Designing a minibinder against an FMN-binding protein from Cellvibrionales

The site on this Cellvibrionales FMN-binding protein poses a mixed chemical problem. A tryptophan and a leucine offer nonpolar surface, but they lie among arginines, a glutamine, a histidine and loop backbone. A binder has to cover the greasy groups while leaving the polar ones with partners, whether its own atoms or water.

Target sequence: MHRLLITMVLAALVVSMPAQAQRGSFLSMEEMRQNTFGEQAAALEWQTLWVNQEQRDAIEAILGHRFHGLRIRYLGDGQRTLWKFEEIGKEQLITVGVVVDSDRIANIEVMEYRESRGGEVRYPFFTGQFQGLGLLPEQAPALDGHIDGITGATLSVRAMTKIATLALFCHQLTPFTHRESSSQTAAR

Starting design, a minibinder of 63 residues: DERAIILAVIARALENGLDPIEIDAQGVEEFKVRYGNRIIHFAAKKEGDTWTLKSYYVEEIRQ

Predicted structure:
């Protein structure tokens, strides 16, 4: 009798903290680079992607809003690139790390989540859907596979999808891409 | 067109010796210059007597 009551009280306490359990700083940039590149992580230097007007137009089409940045910084080891982007979910920024390998998503992780709802986007059942996705070859920047949404998290799902698409697009602009990009052809 | 006007404003600002806001480790300089109801943000690097424009964007000033 007493032990059952203690168990129910502990279970009630766990249930009573749902909002703060969704917010957090789950991965630092240092953790992301170590997980992505291993022992060589510390030797990698930040690379700069200077955004020209054609690239800006594509980025803004992906985001659905203005992009007010002159450059995008990334890490690359000659094979993989690591990107950190922020995008508004409902009202707050979501910070997301994306790893691109061979023009496909190798990993996507929520690094920081700042809202009380929609944090399910960081769980593997959702993030796993991005693995192996690339961009459609002849279309405006869009993923080449379907992402099942999450009821009650539509805006956070949209933000994750924008960030994944943006990382794949930016990877195509680096020396590490295996694709002939339209921006390379147009710029010539 | 409007891009040609923006580029001309950038070129004149550089010729007039506009001071950079920031200079990175590779010598790329970042600038802001006001043009009417806009702020033009740009990055450029000087090599010899020639400026290379790395990036620019235009911010509208709200009324």
């Amino acid at each position: 009798m007493h032990r059952l009551l203690i168990t129910m009280v502990l279970a009630a306490l766990v249930v009573s903290m749902p909002a703060q359990a969704q917010r957090g700083s789950f991965l630092s940039m240092e953790e992301m680079r170590q997980n992505t590149f291993g022992e060589q992580a510390a030797a990698l230097e930040w690379q700069t992607l200077w955004v020209n007007q054609e690239q800006r137009d594509a980025i803004e089409a992906i985001l659905g809003h203005r992009f007010h940045g002159l450059r995008i910084r990334y890490l690359g080891d000659g094979q993989r690139t690591l990107w950190k982007f922020e995008e508004i979910g409902k009202e707050q920024l979501i910070t997301v790390g994306v790893v691109v390998d061979s023009d496909r998503i190798a990993n996507i992780e929520v690094m920081e989540y700042r809202e009380s709802r929609g944090g399910e986007v960081r769980y593997p059942f959702f993030t796993g859907q991005f693995q192996g996705l690339g961009l459609l070859p002849e279309q405006a920047p869009a993923l080449d596979g379907h992402i099942d949404g999450i009821t009650g998290a539509t805006l956070s799902v949209r933000a994750m999808t924008k960030i994944a698409t943006l990382a794949l697009f930016c990877h195509q602009l680096t020396p590490f891409t295996h694709r002939e990009s339209s921006s390379q052809t147009a710029a010539r | 067109d409007e891009r040609a006007i923006i580029l001309a404003v950038i070129a004149r600002a550089l010729e007039n010796g506009l001071d950079p806001i920031e200079i990175d480790a590779q010598g790329v300089e970042e600038f802001k210059v006001r043009y009417g109801n806009r702020i033009i943000h740009f990055a450029a690097k000087k090599e010899g007597d020639t400026w290379t424009l790395k990036s620019y964007y235009v911010e509208e000033i709200r009324q």

All structures and binding outcomes described here are computed predictions, and none has been measured.

The starting design meets the target mainly through its strands. Binder V28, A43 and K54 rest against target W50, while binder D24 and E30 form salt bridges with target R71. Binder E30, S55 and Y57 gather around target L70, and the binder's fifth strand adds hydrogen bonds through S55 and the backbone of Y56 and V58. Each design below is made from the best design so far and compared with it, and substitutions always refer to the binder.

The first design carries K54P and is expected to be a stronger binder. This loop position lies against target W50 both as lysine and as proline. Proline may help by stiffening the loop just before the fifth strand and by offering the tryptophan a compact nonpolar ring in place of a flexible, charged chain. K54P is carried forward.

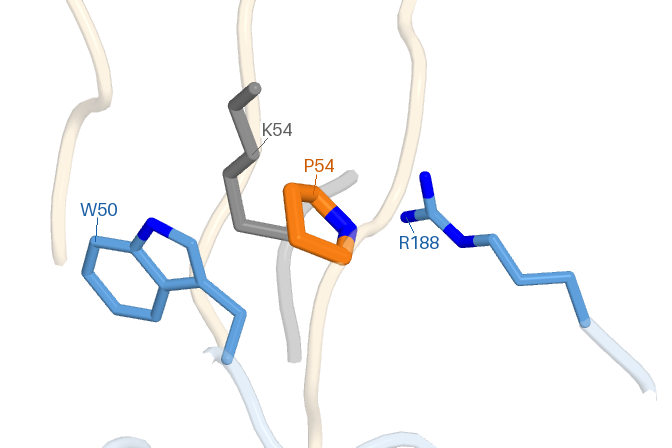
K54P is shown with target W50 and R188, with the old side chain gray, the new one orange and target residues blue. Dashes in these pictures mark polar contacts in a single prediction; the text follows the consensus of the predictions, so the two can differ.

With R3N+S55W+Y56V, the design is expected to be a much weaker binder, and it cannot be placed reliably on the target. Binder S55 normally hydrogen bonds to target R56 and to the backbone of target V51 and L70, an arrangement that a bulky tryptophan is unlikely to reproduce. Valine also removes the ring lying against target Q53, while R3, in the binder's first helix, has no steady contact to lose. The three effects cannot be separated.

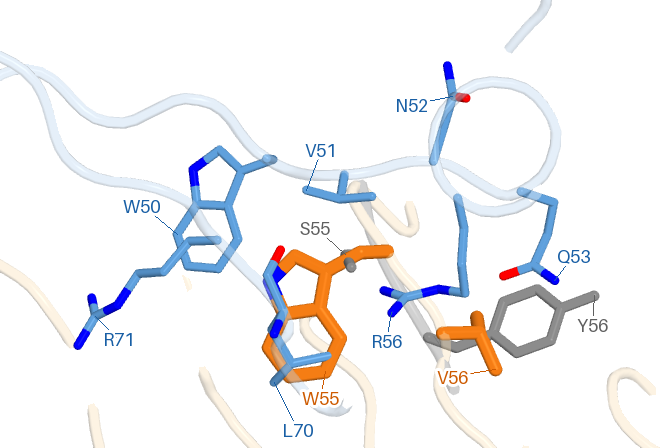
S55W and Y56V are laid onto the earlier design's pose beside target W50, V51, Q53, R56 and L70.

V28S+F42W is expected to give a far weaker binder. Binder V28, in the second strand, covers part of target W50, whereas F42, in the third, only grazes target L70. No dependable pose emerges for the variant. Serine may give up useful nonpolar contact, or the larger ring at position 42 may disturb the binder's own fold.

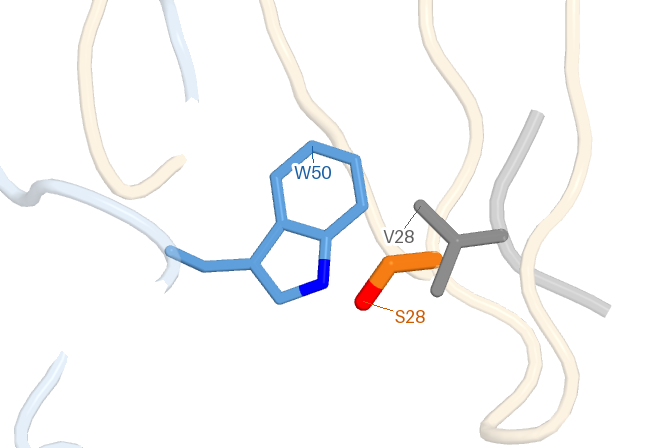
V28S is shown next to target W50.

E22V+E30A+Y57A is also expected to make a much weaker binder, with an uncertain placement. Binder Y57 spans target R56, H68, G69 and L70, and binder E30 leans on the same leucine. Alanine is probably too short to replace either. Binder E22, in the first strand, only brushes target R71, though its share in the loss is unknown.

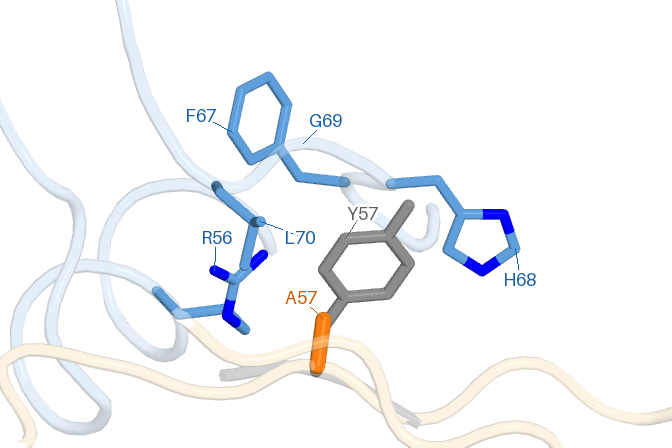
Y57A is overlaid on the earlier pose with target R56, F67, H68, G69 and L70.

The single substitution A43G yields what is expected to be a far weaker binder. The alanine methyl group projects from the third strand onto target W50, and without it the design has no well-defined bound position. Glycine both removes that contact and loosens the backbone, and either effect could be responsible.

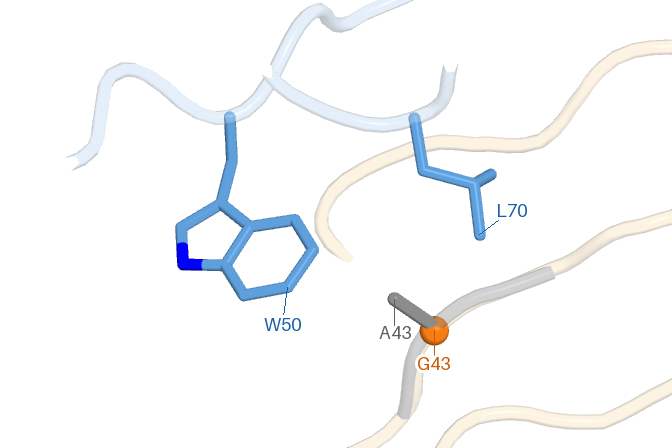
A43G is laid onto the earlier pose near target W50 and L70.

For S55Y alone, the expectation is a much weaker binder. The serine's hydrogen bonds to target V51, R56 and L70 give way to a complex too uncertain to interpret. Tyrosine has a hydroxyl too, but holds it at the far end of a ring, which suggests that this position needs its polar group close to the backbone.

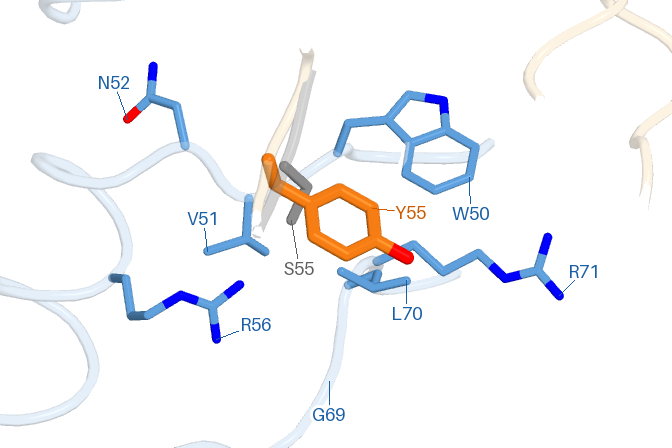
S55Y is overlaid on the earlier pose among target W50, V51, N52, R56 and L70.

A design with A43I is expected to be a far weaker binder. Isoleucine is nonpolar and generally suits strands, yet putting it where alanine meets target W50 leaves no trustworthy pose. Together with the glycine result, this points to a space that fits a methyl group and little more.

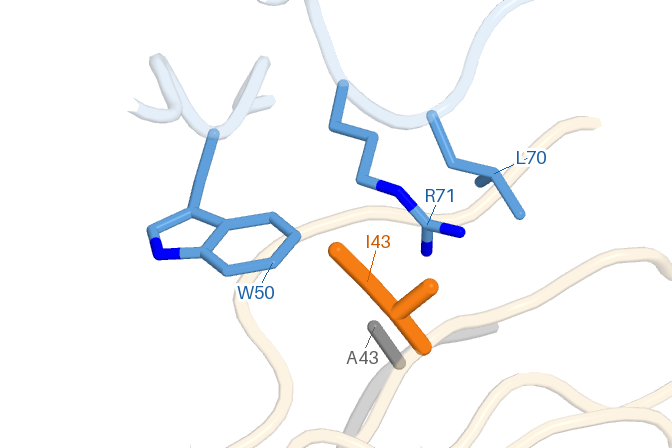
A43I is shown with target W50, L70 and R71.

V28Y+L53W+Y57S is expected to produce a weaker binder. Binder Y28 still meets target W50, and loop position 53 makes no lasting contact before or after. Binder S57 touches and hydrogen bonds to target H68 but gives up the tyrosine's contacts with target R56, G69 and L70. Elsewhere, binder D24 gains a salt bridge to target R71 and binder H41 reaches target L70. These gains may be too small to repay the lost aromatic surface.

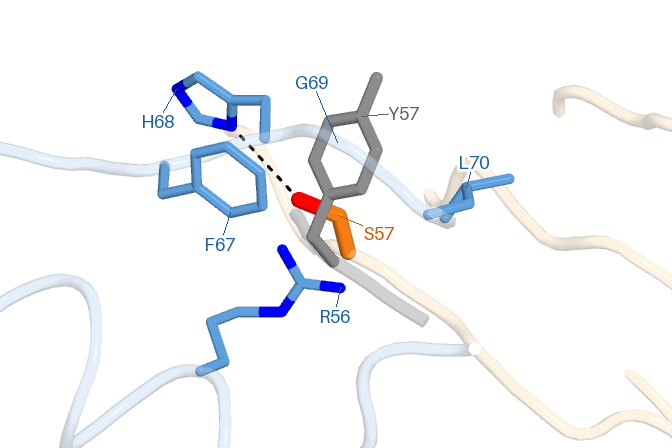
Y57S is shown beside target R56, F67, H68, G69 and L70.

From F42M+A43V+Y56K, a much weaker binder is expected, and its position on the target is unresolved. Valine puts a branched side chain where alanine meets target W50, so it may crowd the site as isoleucine seems to. Losing the tyrosine against target Q53, or the phenylalanine near target L70, could also contribute.

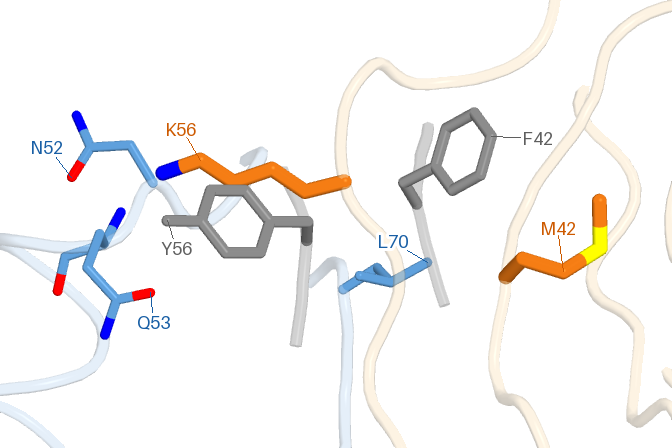
Y56K and F42M are shown with target N52, Q53 and L70.

With E15A+Y56W, the design is expected to be a stronger binder. Binder W56 keeps the tyrosine's contact with target Q53 and its backbone hydrogen bond to target R56, and the broader ring may cover the glutamine better. Binder position 15 has no steady target contact in either form, although alanine could stabilize the helix it belongs to. Neither substitution is tested alone, and both join K54P in the best design so far.

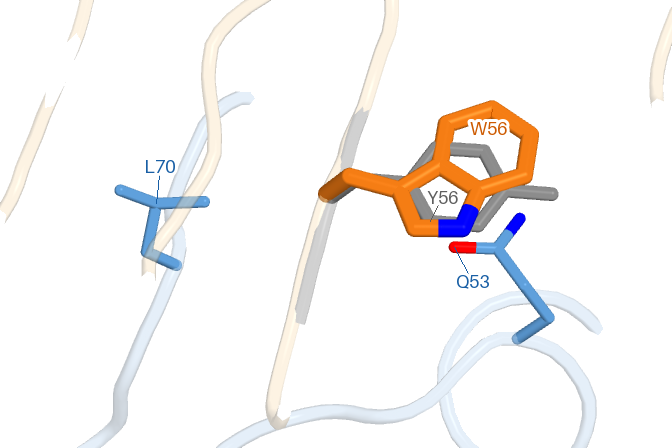
Y56W is shown with target Q53 and L70.

E30D+F42V+A43R is expected to give a far weaker binder, with no reliable pose. Binder E30 lies along target L70 and forms a salt bridge with target R71; aspartate keeps the charge but may lack the reach. Arginine brings a long, charged chain to the apparently tight space by target W50, and valine removes much of the bulk at binder position 42.

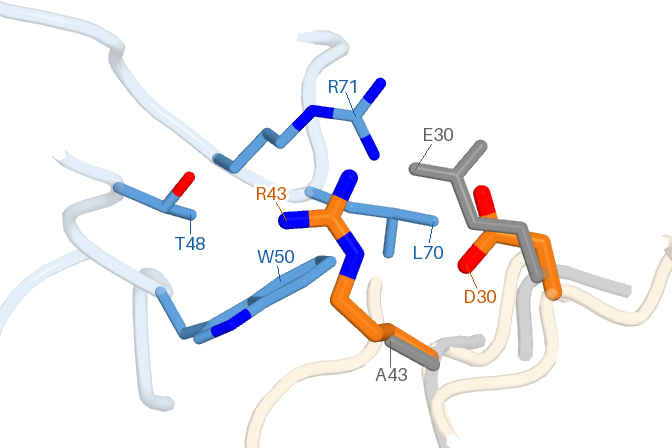
E30D and A43R are laid onto the earlier pose with target T48, W50, L70 and R71.

Y57H on its own is expected to make a much weaker binder. The histidine touches and hydrogen bonds to target R56 and H68 but no longer covers target G69 and L70. The neighbors shift too: binder E30 leaves target L70, binder S55 loses its bond to the target V51 backbone, and binder D24 replaces E22 in pairing with target R71. New contacts from binder S55 to target W50 and binder E59 to target H68 do not compensate. The tyrosine's reach across the target loop appears to matter more than added hydrogen bonds.

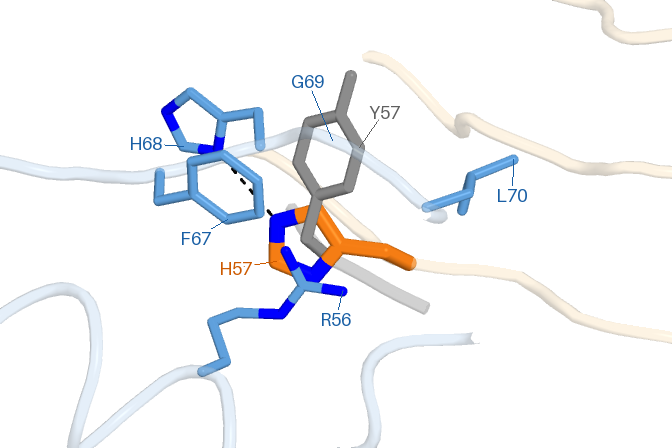
Y57H is shown against target R56, F67, H68, G69 and L70.

The design carrying R3P+E22S+E30R is expected to be a far weaker binder. In the best design so far, binder E22 and E30 pair with target R71, and binder R3 touches target Q53. The variant, which has no convincing pose, removes both acids and puts a positive charge near that target arginine. Repulsion is a plausible cause, though proline may also alter the start of the binder's helix.

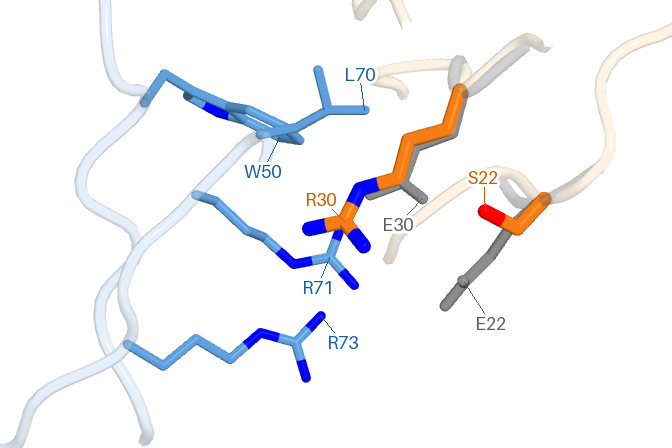
E30R and E22S are overlaid on the earlier pose near target W50, L70, R71 and R73.

For A43T+Y57L, the expectation is again a much weaker binder whose placement is uncertain. Threonine adds a branch and a hydroxyl beside target W50, while leucine lacks the flat ring that stretches from target R56 to L70. Both binder positions are sensitive when changed alone, so either substitution might suffice.

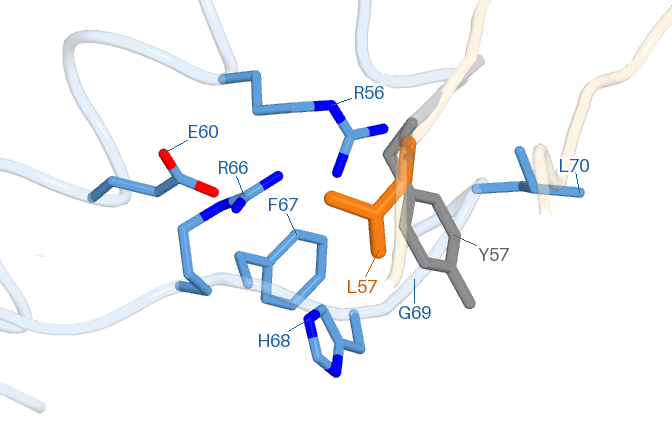
Y57L is laid onto the earlier pose among target R56, F67, H68, G69 and L70.

R3T+W56T is expected to yield a far weaker binder. Both original side chains touch target Q53, and neither threonine does. Binder T56 retains the backbone hydrogen bond to target R56, but binder V58 loses its bond to target R66. Binder E22 gains a salt bridge to target R73, and binder S55 reaches target W50. Uncovering the glutamine is a likely cost, although it cannot be assigned to one substitution.

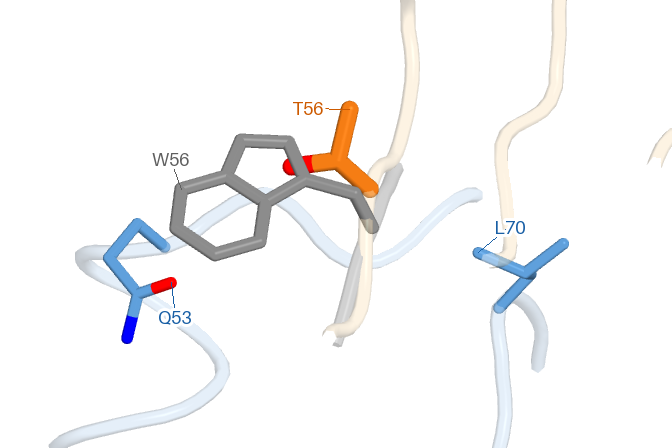
W56T is shown beside target Q53 and L70.

From V28R+S55V+Y57A, a much weaker binder is expected. Binder R28 still lies against target W50, and binder V55 touches target W50, V51 and N52, but the serine's hydrogen bonds are gone. Binder A57 scarcely reaches target R56, H68 and L70. Binder P54 also slips off target W50, while binder E59 meets target H68. The fifth strand seems to lose both its polar anchor and its broad aromatic contact.

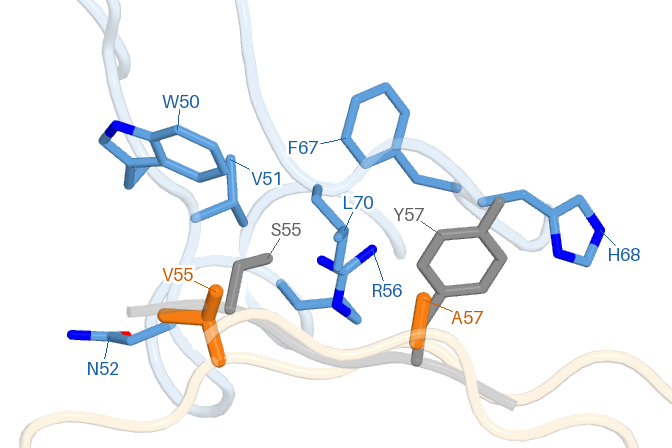
S55V and Y57A are shown with target W50, V51, N52, R56, H68 and L70.

With F42M+W56Q, the design is expected to be a far weaker binder. Methionine grazes target L70 much as phenylalanine does. Binder Q56, however, only skims target V51, Q53, R56 and L70, losing the close contact with Q53 and the backbone bond to R56. A large ring here may help seat the strand, though an effect of M42 on the fold cannot be excluded.

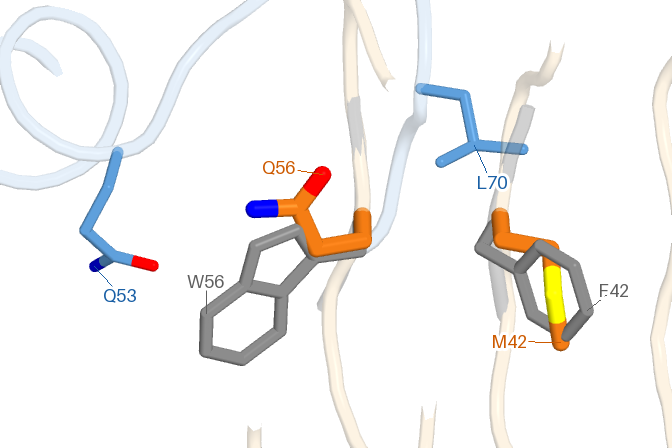
W56Q and F42M are shown near target Q53 and L70.

D19E+E29R+V58P is expected to give a stronger binder. Binder positions 19, in a loop, and 29, in the second strand, make no steady target contact before or after. Proline at position 58 loses the valine's backbone hydrogen bond to target R66 and gains nothing lasting in return. The contacts do not explain the improvement, and all three substitutions are carried forward together.

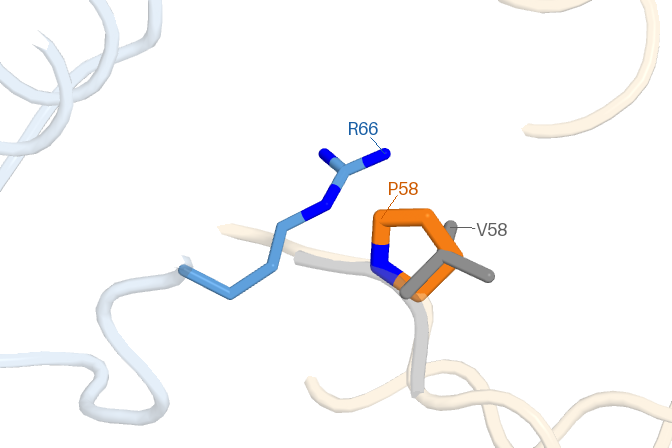
V58P is shown with target R66.

The best design overall combines E15A+D19E+E29R+K54P+Y56W+V58P. It is expected to be a much stronger binder than the starting design, and its interface is predicted with confidence.

Final sequence: DERAIILAVIARALANGLEPIEIDAQGVREFKVRYGNRIIHFAAKKEGDTWTLPSWYPEEIRQ

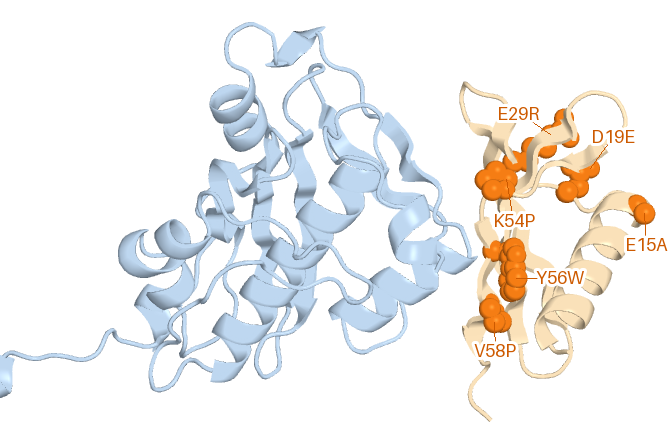
The whole final complex is shown with the target pale blue, the binder pale orange and side chains that differ from the start as orange spheres.

The predictions favor a binder that meets target W50 with compact nonpolar side chains: valine at position 28, alanine at 43 and proline at 54. The evidence is clearest for the proline, which helps on its own, and for the alanine, where both shrinking and enlarging the side chain are costly.

Along the fifth strand, they favor a small hydrogen-bonding residue followed by two large aromatics. Binder S55 bonds to target R56 and the backbone of target V51 and L70. Binder W56 covers target Q53 and, in the final design, makes backbone hydrogen bonds with target Q53 and R56. Binder Y57 spreads over target R56, H68, G69 and L70. Nearby, binder H41 and E30 add cover for target L70, and binder E22 and E30 pair with target R71, although these acids are only ever changed alongside other residues.

The changes to avoid, on these predictions, are glycine or anything larger than alanine at binder position 43, bulky or nonpolar replacements for S55, smaller side chains at 56 and 57, and probably the removal or reversal of the negative charge facing target R71.